The target was a bacterial PTS EIIB type-3 domain-containing protein.

Target sequence: MEIKITLVCAGGMSTSILVQKMQKAATQFYPNDTIRIVASAESKFKKLADETDILLLGPQVMYMKKKIEEQYADKGFPIVVINSVDYGMINGEKILNEAIHLVRK

Starting binder sequence: GRKKEERLKKIAKEMIKLGEELIKKFPKYIDDGFVFKFGGEAVLLLGEKVLDRKKEFSELFKKIVEDEELKESAEKILKLINQ

Backbone model:
């Protein structure tokens, strides 16, 4: 199954580390799936919207959730804010597992 | 025990302090600021379970230490983590 996860954040070194940990967990626990994980600034997400099965928002950009929901209402992907404890712990495995669960319904 | 608990509280306070400084003063590192702030708050909540993530925090701190603007602040916290 191919699953395309986009993470929207504000920028920094920790975002790339989080994506790396999520990709490692994807390879380890979902070897029969094709899981693509990319990070983007909110201002650049429009280019990725048609290639997104679930949008994850870093907790620091949670204030944008309503705007993004309105802007991309016609796309149909879930929009979820990452739990702040998981974000602060860089818990890529848990974040990935929850995203996959939401995509699979 | 109590000695490990006091060390974790010290680490949490310094992480929150650095996180707030990054958010306020260093737009380039705003995501990193929130990681340190939320991570420090998670240390206070989860205690010893946060040590399962020691490697991830050290990795982030090492990258920040290489930035000349933040080197001194990051080195302080890295020393506390590596005691």
């Amino acid at each position: 199954m191919e699953i395309k996860i986009t993470l929207v954040c504000a920028g920094g070194m920790s975002t790339s580390i989080l994506v790396q940990k999520m990709q490692k967990a994807a390879t380890q626990f979902y070897p029969n799936d094709t899981i693509r994980i990319v990070a983007s600034a909110e201002s650049k997400f429009k280019k990725l919207a048609d290639e997104t099965d679930i949008l994850l928002l870093g907790p620091q950009v949670m204030y944008m959730k309503k705007k993004i929901e309105e802007q991309y209402a016609d796309k149909g992907f879930p929009i979820v804010v990452i739990n702040s404890v998981d974000y602060g712990m860089i818990n890529g495995e848990k974040i990935l597992n929850e995203a996959i669960h939401l995509v699979r319904k | 025990g109590r000695k490990k608990e006091e060390r974790l509280k010290k680490i949490a306070k310094e992480m929150i302090k650095l996180g707030e400084e990054l958010i306020k003063k260093f737009p380039k590192y705003i995501d990193d600021g929130f990681v340190f702030k939320f991570g420090g708050e998670a240390v206070l909540l989860l205690g010893e379970k946060v040590l399962d993530r020691k490697k991830e925090f050290s990795e982030l701190f090492k990258k920040i230490v290489e930035d000349e603007e933040l080197k001194e602040s990051a080195e302080k916290i890295l020393k506390l983590i590596n005691q």

All structures and binding outcomes were computed, not measured.

## Candidate 1

A42L/L60R, in the binder's second and third helices, was predicted to be harmful. Ala42 had rested against target Met89, and Leu60 against target Met13, Ser14 and Ile17. The candidate could not be placed reliably, perhaps because leucine crowded the first site or arginine brought charge to the largely nonpolar second. The starting design remained the current lead.

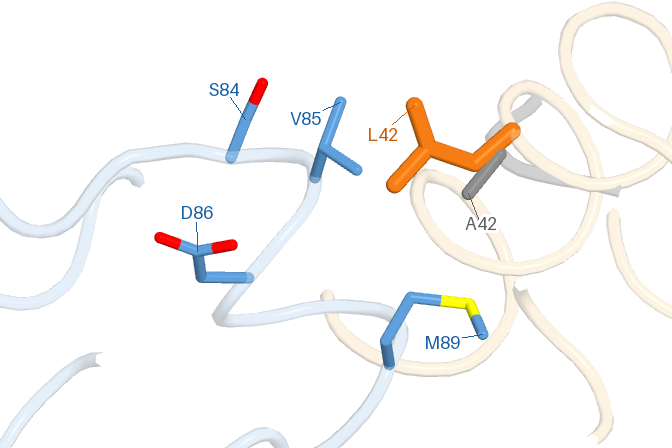
A42L overlaid on the earlier pose, with the old side chain gray, the new one orange, and target Ser84, Val85, Asp86 and Met89 blue. Each close-up shows one of several predicted models, with close polar atoms joined by dashes; some don't hold up in repeat predictions, and the text doesn't count them.

## Candidate 2

D32S/L60F was inferior by the score. Binder Asp32, in helix 2, had hydrogen-bonded to target Ser14 and the backbone of Met13 and Ser14. No dependable binding mode emerged. A short, neutral serine may have replaced the carboxylate poorly, although the bulkier Phe60 could also have been responsible.

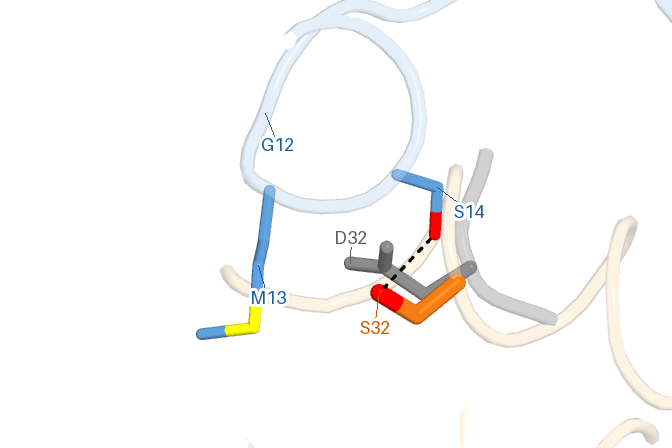
D32S beside target Gly12, Met13 and Ser14.

## Candidate 3

K28H/I30Q was predicted to be harmless, but offered no gain and was not kept. Binder loop residue 28 grazed target Gly11 and Gly12 as either lysine or histidine. Gln30 sat more closely against target Ala10 than isoleucine had, suggesting an edge that tolerated polar side chains.

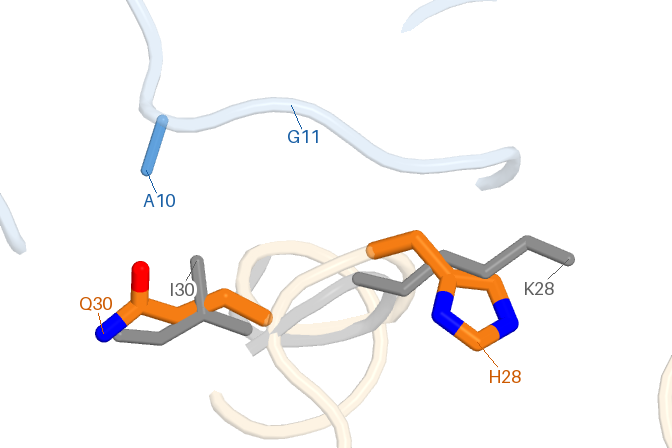
K28H/I30Q near target Ala10 and Gly11.

## Candidate 4

With I30R/F57A, predicted binding was weaker. Binder Ile30 had only brushed target Ala10 and Gly11, and Phe57 target Gly88, so lost contacts hardly explained why the complex became uncertain. Removing the aromatic ring might have loosened the binder's own packing.

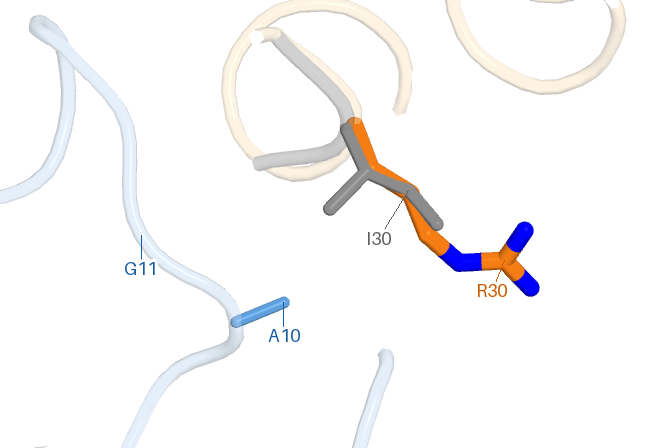
I30R beside target Ala10 and Gly11.

## Candidate 5

V50S/I64E was expected to give a weaker binder. In helix 3, Val50 had leaned on target Met89, while Ile64 had lightly touched target Met13. The candidate had no reliable placement, possibly because a hydroxyl and a carboxylate were poor partners for methionines.

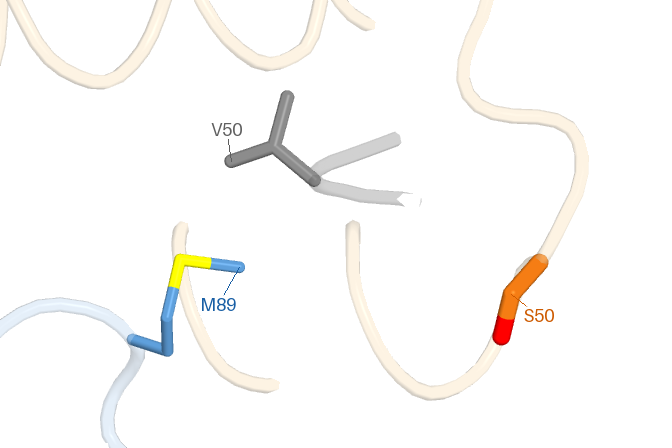
V50S overlaid on the earlier pose, beside target Met89.

## Candidate 6

F57W/L60I, both in helix 3, was superior by the score and became the current lead. Trp57 hydrogen-bonded to the backbone of target Gly88, which phenylalanine, lacking a ring NH, had merely grazed. Ile60 retained target Ser14 and Ile17 but left Met13, and binder Ile30 gained a backbone hydrogen bond with target Gly11. The tryptophan bond plausibly helped, though neither change was tested alone.

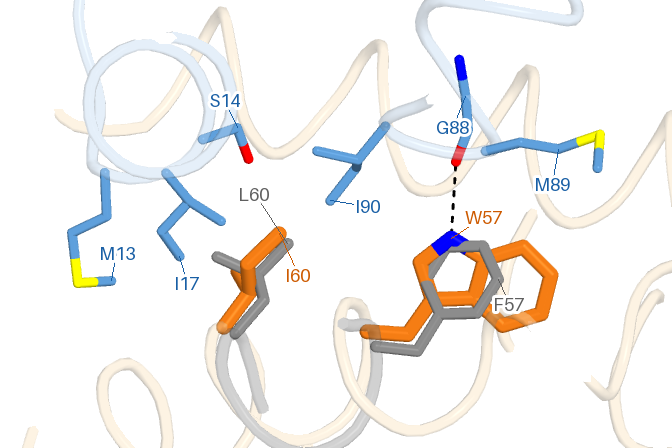
F57W/L60I among target Met13, Ser14, Ile17, Gly88, Met89 and Ile90.

## Candidate 7

D31H/G39T, both in helix 2, was predicted to be very harmful. Asp31 had hydrogen-bonded to target Thr15, Gln60 and the backbone of Ala10 and Gly11. The new complex was uncertain. Loop backbone NH groups suit a compact carboxylate, which histidine probably could not mimic, and threonine may have crowded target Gly88, close to binder Gly39.

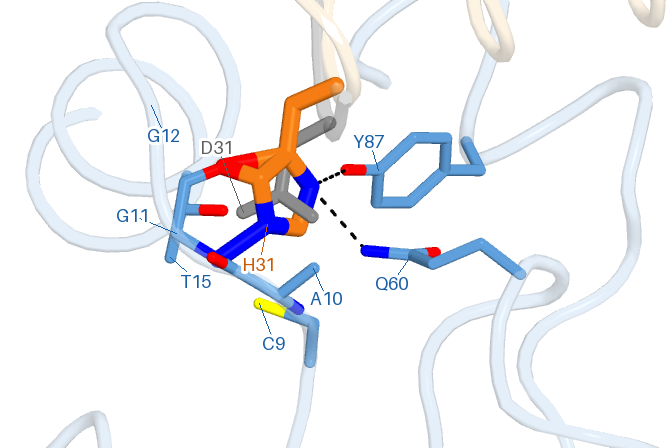
D31H beside target Cys9 to Gly12, Thr15 and Gln60.

## Candidate 8

Predicted binding was weaker after W57L/I60V. Binder Val60 still met target Ser14 and Ile17, but Leu57 only skimmed target Gly88 and Ile90. The tryptophan hydrogen bond disappeared, as did binder Ile30's backbone bond. Those losses, or looser packing by smaller side chains, could have explained the result.

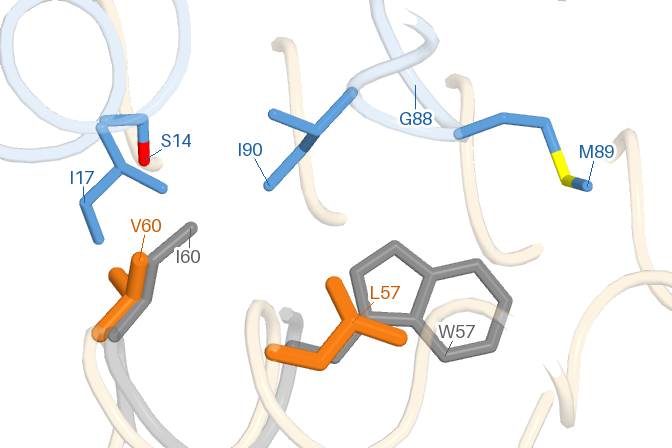
W57L/I60V near target Ser14, Ile17, Gly88 and Ile90.

## Candidate 9

E56N/I60F was inferior by the score. In helix 3, position 56 traded a salt bridge with target Lys21 for a hydrogen bond to the target's Met89 backbone, while binder Glu59 took over the bridge. Phe60 additionally reached target Ile90, but binder Lys63 lost target Met13. These mixed exchanges left the cause unclear, although phenylalanine had now appeared here in two inferior candidates.

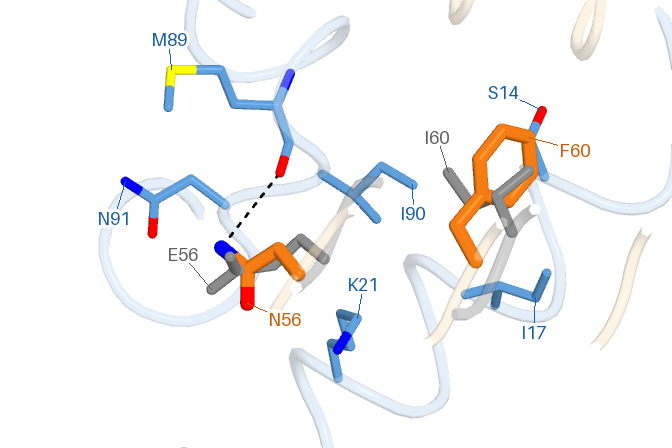
E56N/I60F near target Ile17, Lys21, Met89 and Ile90, with the old binder overlaid on the new pose.

## Candidate 10

I30Y/D31V was predicted to be harmful. Tyr30 lost isoleucine's contacts with target Ala10, Gly11 and Gln60. Val31 still touched target Ala10 and Gly11 but made none of aspartate's hydrogen bonds, and binder Asp32 lost its bond to target Met13. Nonpolar contact apparently could not replace this polar network.

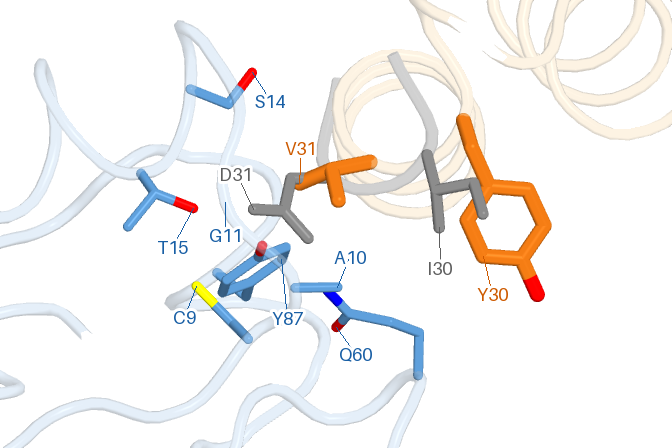
I30Y/D31V beside target Ala10, Gly11, Thr15 and Gln60.

## Candidate 11

Y29T/D32M was expected to give a much weaker binder. Tyr29, in a binder loop, had only skirted target Gly11 to Met13, whereas Asp32 had bonded to target Met13 and Ser14. Methionine's inability to supply those bonds was the likelier cause, but no trustworthy complex was available to confirm it.

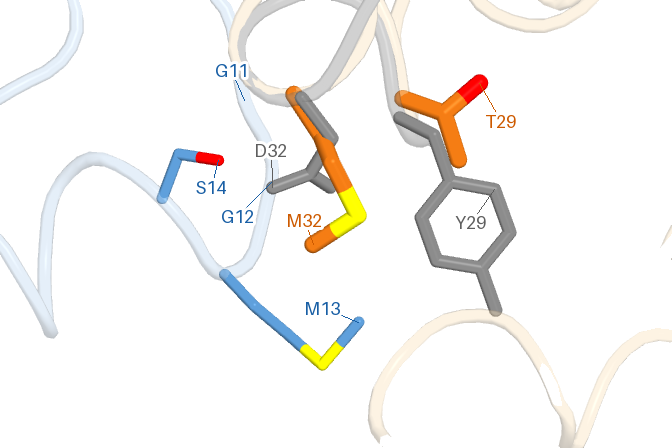
Y29T/D32M overlaid on the earlier pose, beside target Gly11 to Ser14.

## Candidate 12

D31P/F34R was far inferior by the score. Proline removed the binder's Asp31 carboxylate and backbone NH, while arginine replaced a helix 2 ring that had lain against target Gln60. Either loss could have mattered, and the candidate found no convincing position on the target.

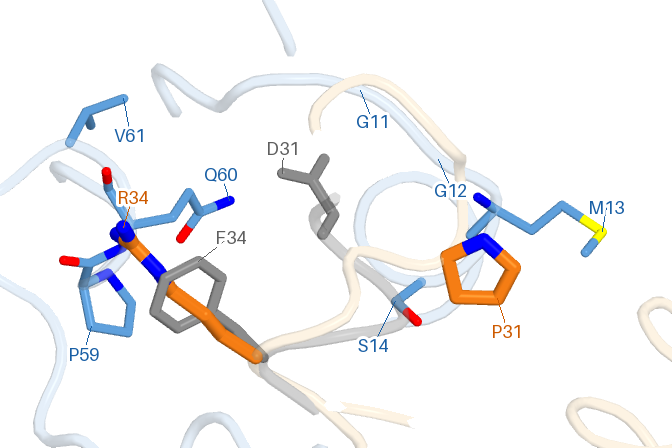
D31P/F34R overlaid on the earlier pose, near target Gly11 to Ser14, Pro59 and Gln60.

## Candidate 13

With V50A/D52E, both in helix 3, predicted binding was much stronger, and this became the current lead. Ala50 still touched target Met89, and position 52 made no lasting target contact before or after. Binder Phe34 gained target Pro59 and Phe38 gained target Tyr87, although the backbone-to-backbone bonds with target Gly11 were lost. The smaller alanine may have let the helices settle differently, but the contacts did not fully explain so large a gain.

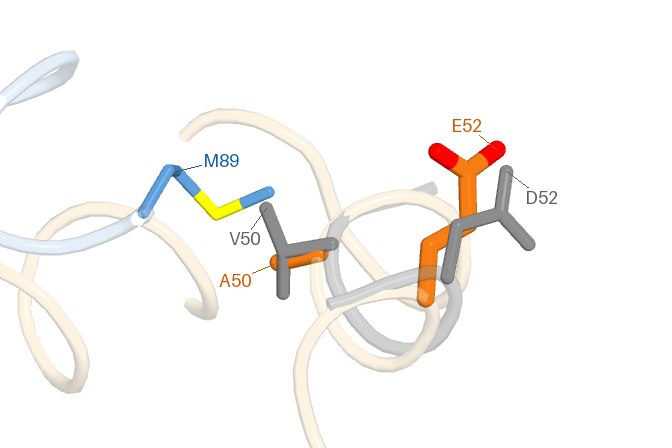
V50A/D52E with target Met89.

## Candidate 14

D31G/A50I was predicted to be very harmful. Gly31 made a backbone bond with target Gly11 but lost the bonds to target Ala10, Thr15 and Gln60. Ile50, despite its size, lost target Met89, and binder Phe34 left target Pro59 and Tyr87. Both polar anchoring and aromatic packing seemed to suffer.

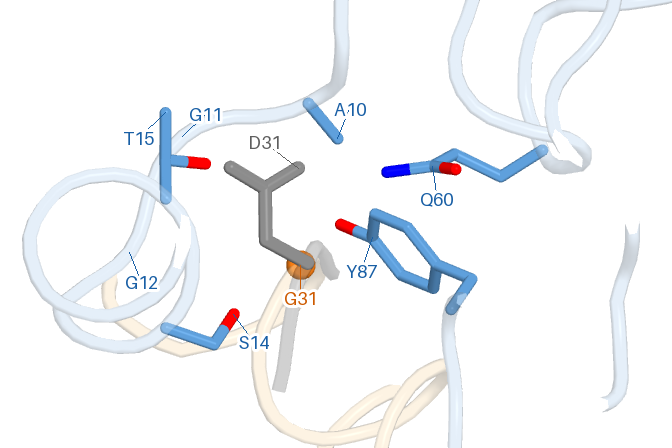
D31G beside target Ala10, Gly11, Thr15 and Gln60.

## Candidate 15

K10E/R53A left predicted binding about the same and was not kept. Binder position 10, in helix 1, lay outside the interface. Ala53, in helix 3, still touched target Met89 but lost arginine's hydrogen bond to its backbone. Removing a positive charge near target Lys21 may have offset that loss.

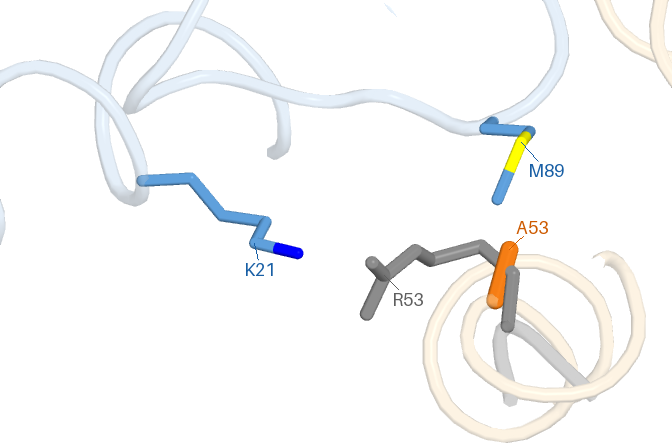
R53A near target Lys21 and Met89.

## Candidate 16

A50V/W57F, restoring two starting residues, was far inferior by the score. Val50 kept target Met89, but Phe57 shifted to target Ile90, losing the Gly88 hydrogen bond and Met89 contact. Binder Phe34 again left target Pro59 and Tyr87. This supported Ala50 and Trp57 as a pair without separating their contributions.

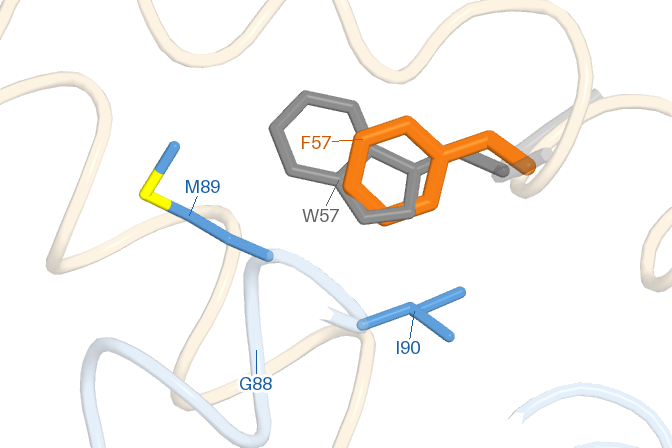
W57F beside target Gly88, Met89 and Ile90.

## Candidate 17

K17E/R53N was expected to give a weaker binder. Binder position 17, in helix 1, made no lasting target contact. Asn53 preserved arginine's interactions with target Met89 without its charge, so local contacts did not explain the outcome. Losses elsewhere may have mattered: binder Ile30, Phe34 and Phe38 left target Gln60, Pro59 and Tyr87, respectively.

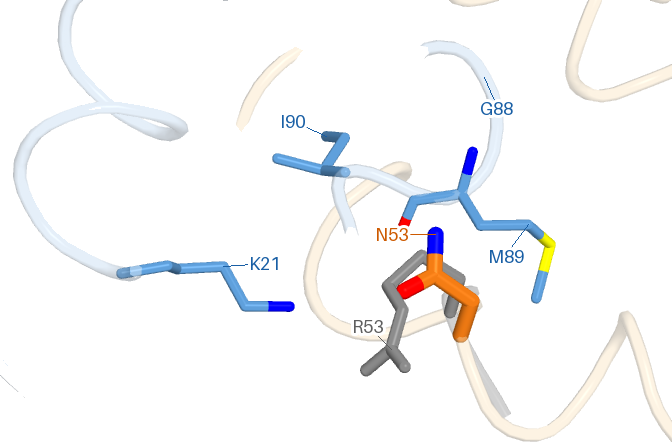
R53N near target Lys21, Gly88, Met89 and Ile90.

## Candidate 18

F61L/I64L was predicted to be helpful and was kept. Neither helix 3 position held a target contact before or after, but binder Glu59 now rested against target Met13. The benefit was probably indirect, perhaps through internal packing or leucine's preference for helices.

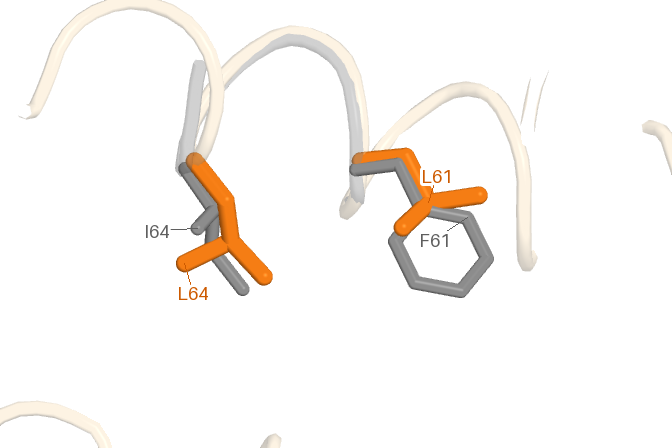
F61L/I64L, with no target residue near enough to draw.

## What the predictions favored

Candidate 18 was the best design, far superior to the start by the score and with a confidently predicted interface. It carried V50A/D52E/F57W/L60I/F61L/I64L.

Final binder sequence: GRKKEERLKKIAKEMIKLGEELIKKFPKYIDDGFVFKFGGEAVLLLGEKALERKKEWSEILKKLVEDEELKESAEKILKLINQ

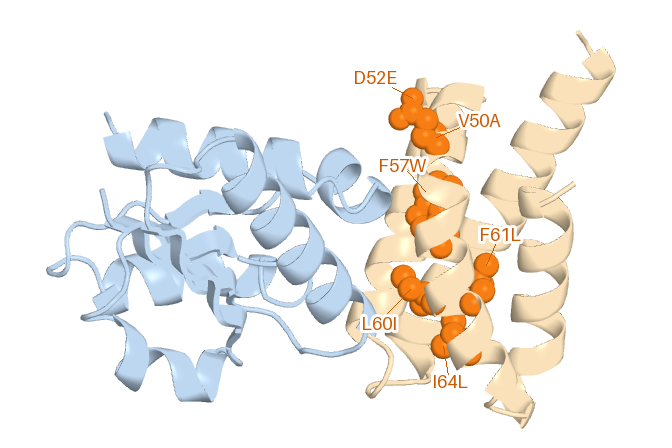
The final complex, with the target pale blue, the binder pale orange and side chains differing from the start as orange spheres.

The predictions favored aspartates at binder positions 31 and 32, which ended up hydrogen-bonded to target Thr15 and Ser14. Beside them, nonpolar Phe34, Val35 and Phe38 together covered target Pro59, Tyr87 and Ile90, though positions 35 and 38 were never varied. Around target Met89, the preferred binder residues were small alanines at 42 and 50 and a tryptophan at 57 that bonded to the target's Gly88 backbone. A medium-sized aliphatic residue at 60 suited target Met13 and Ile17, and binder Glu56 paired with target Lys21.

Because changes came in pairs, each preference remained an inference. On that basis, the predictions argued against replacing either aspartate, enlarging either alanine, giving up the tryptophan, or placing a charged or aromatic side chain at position 60.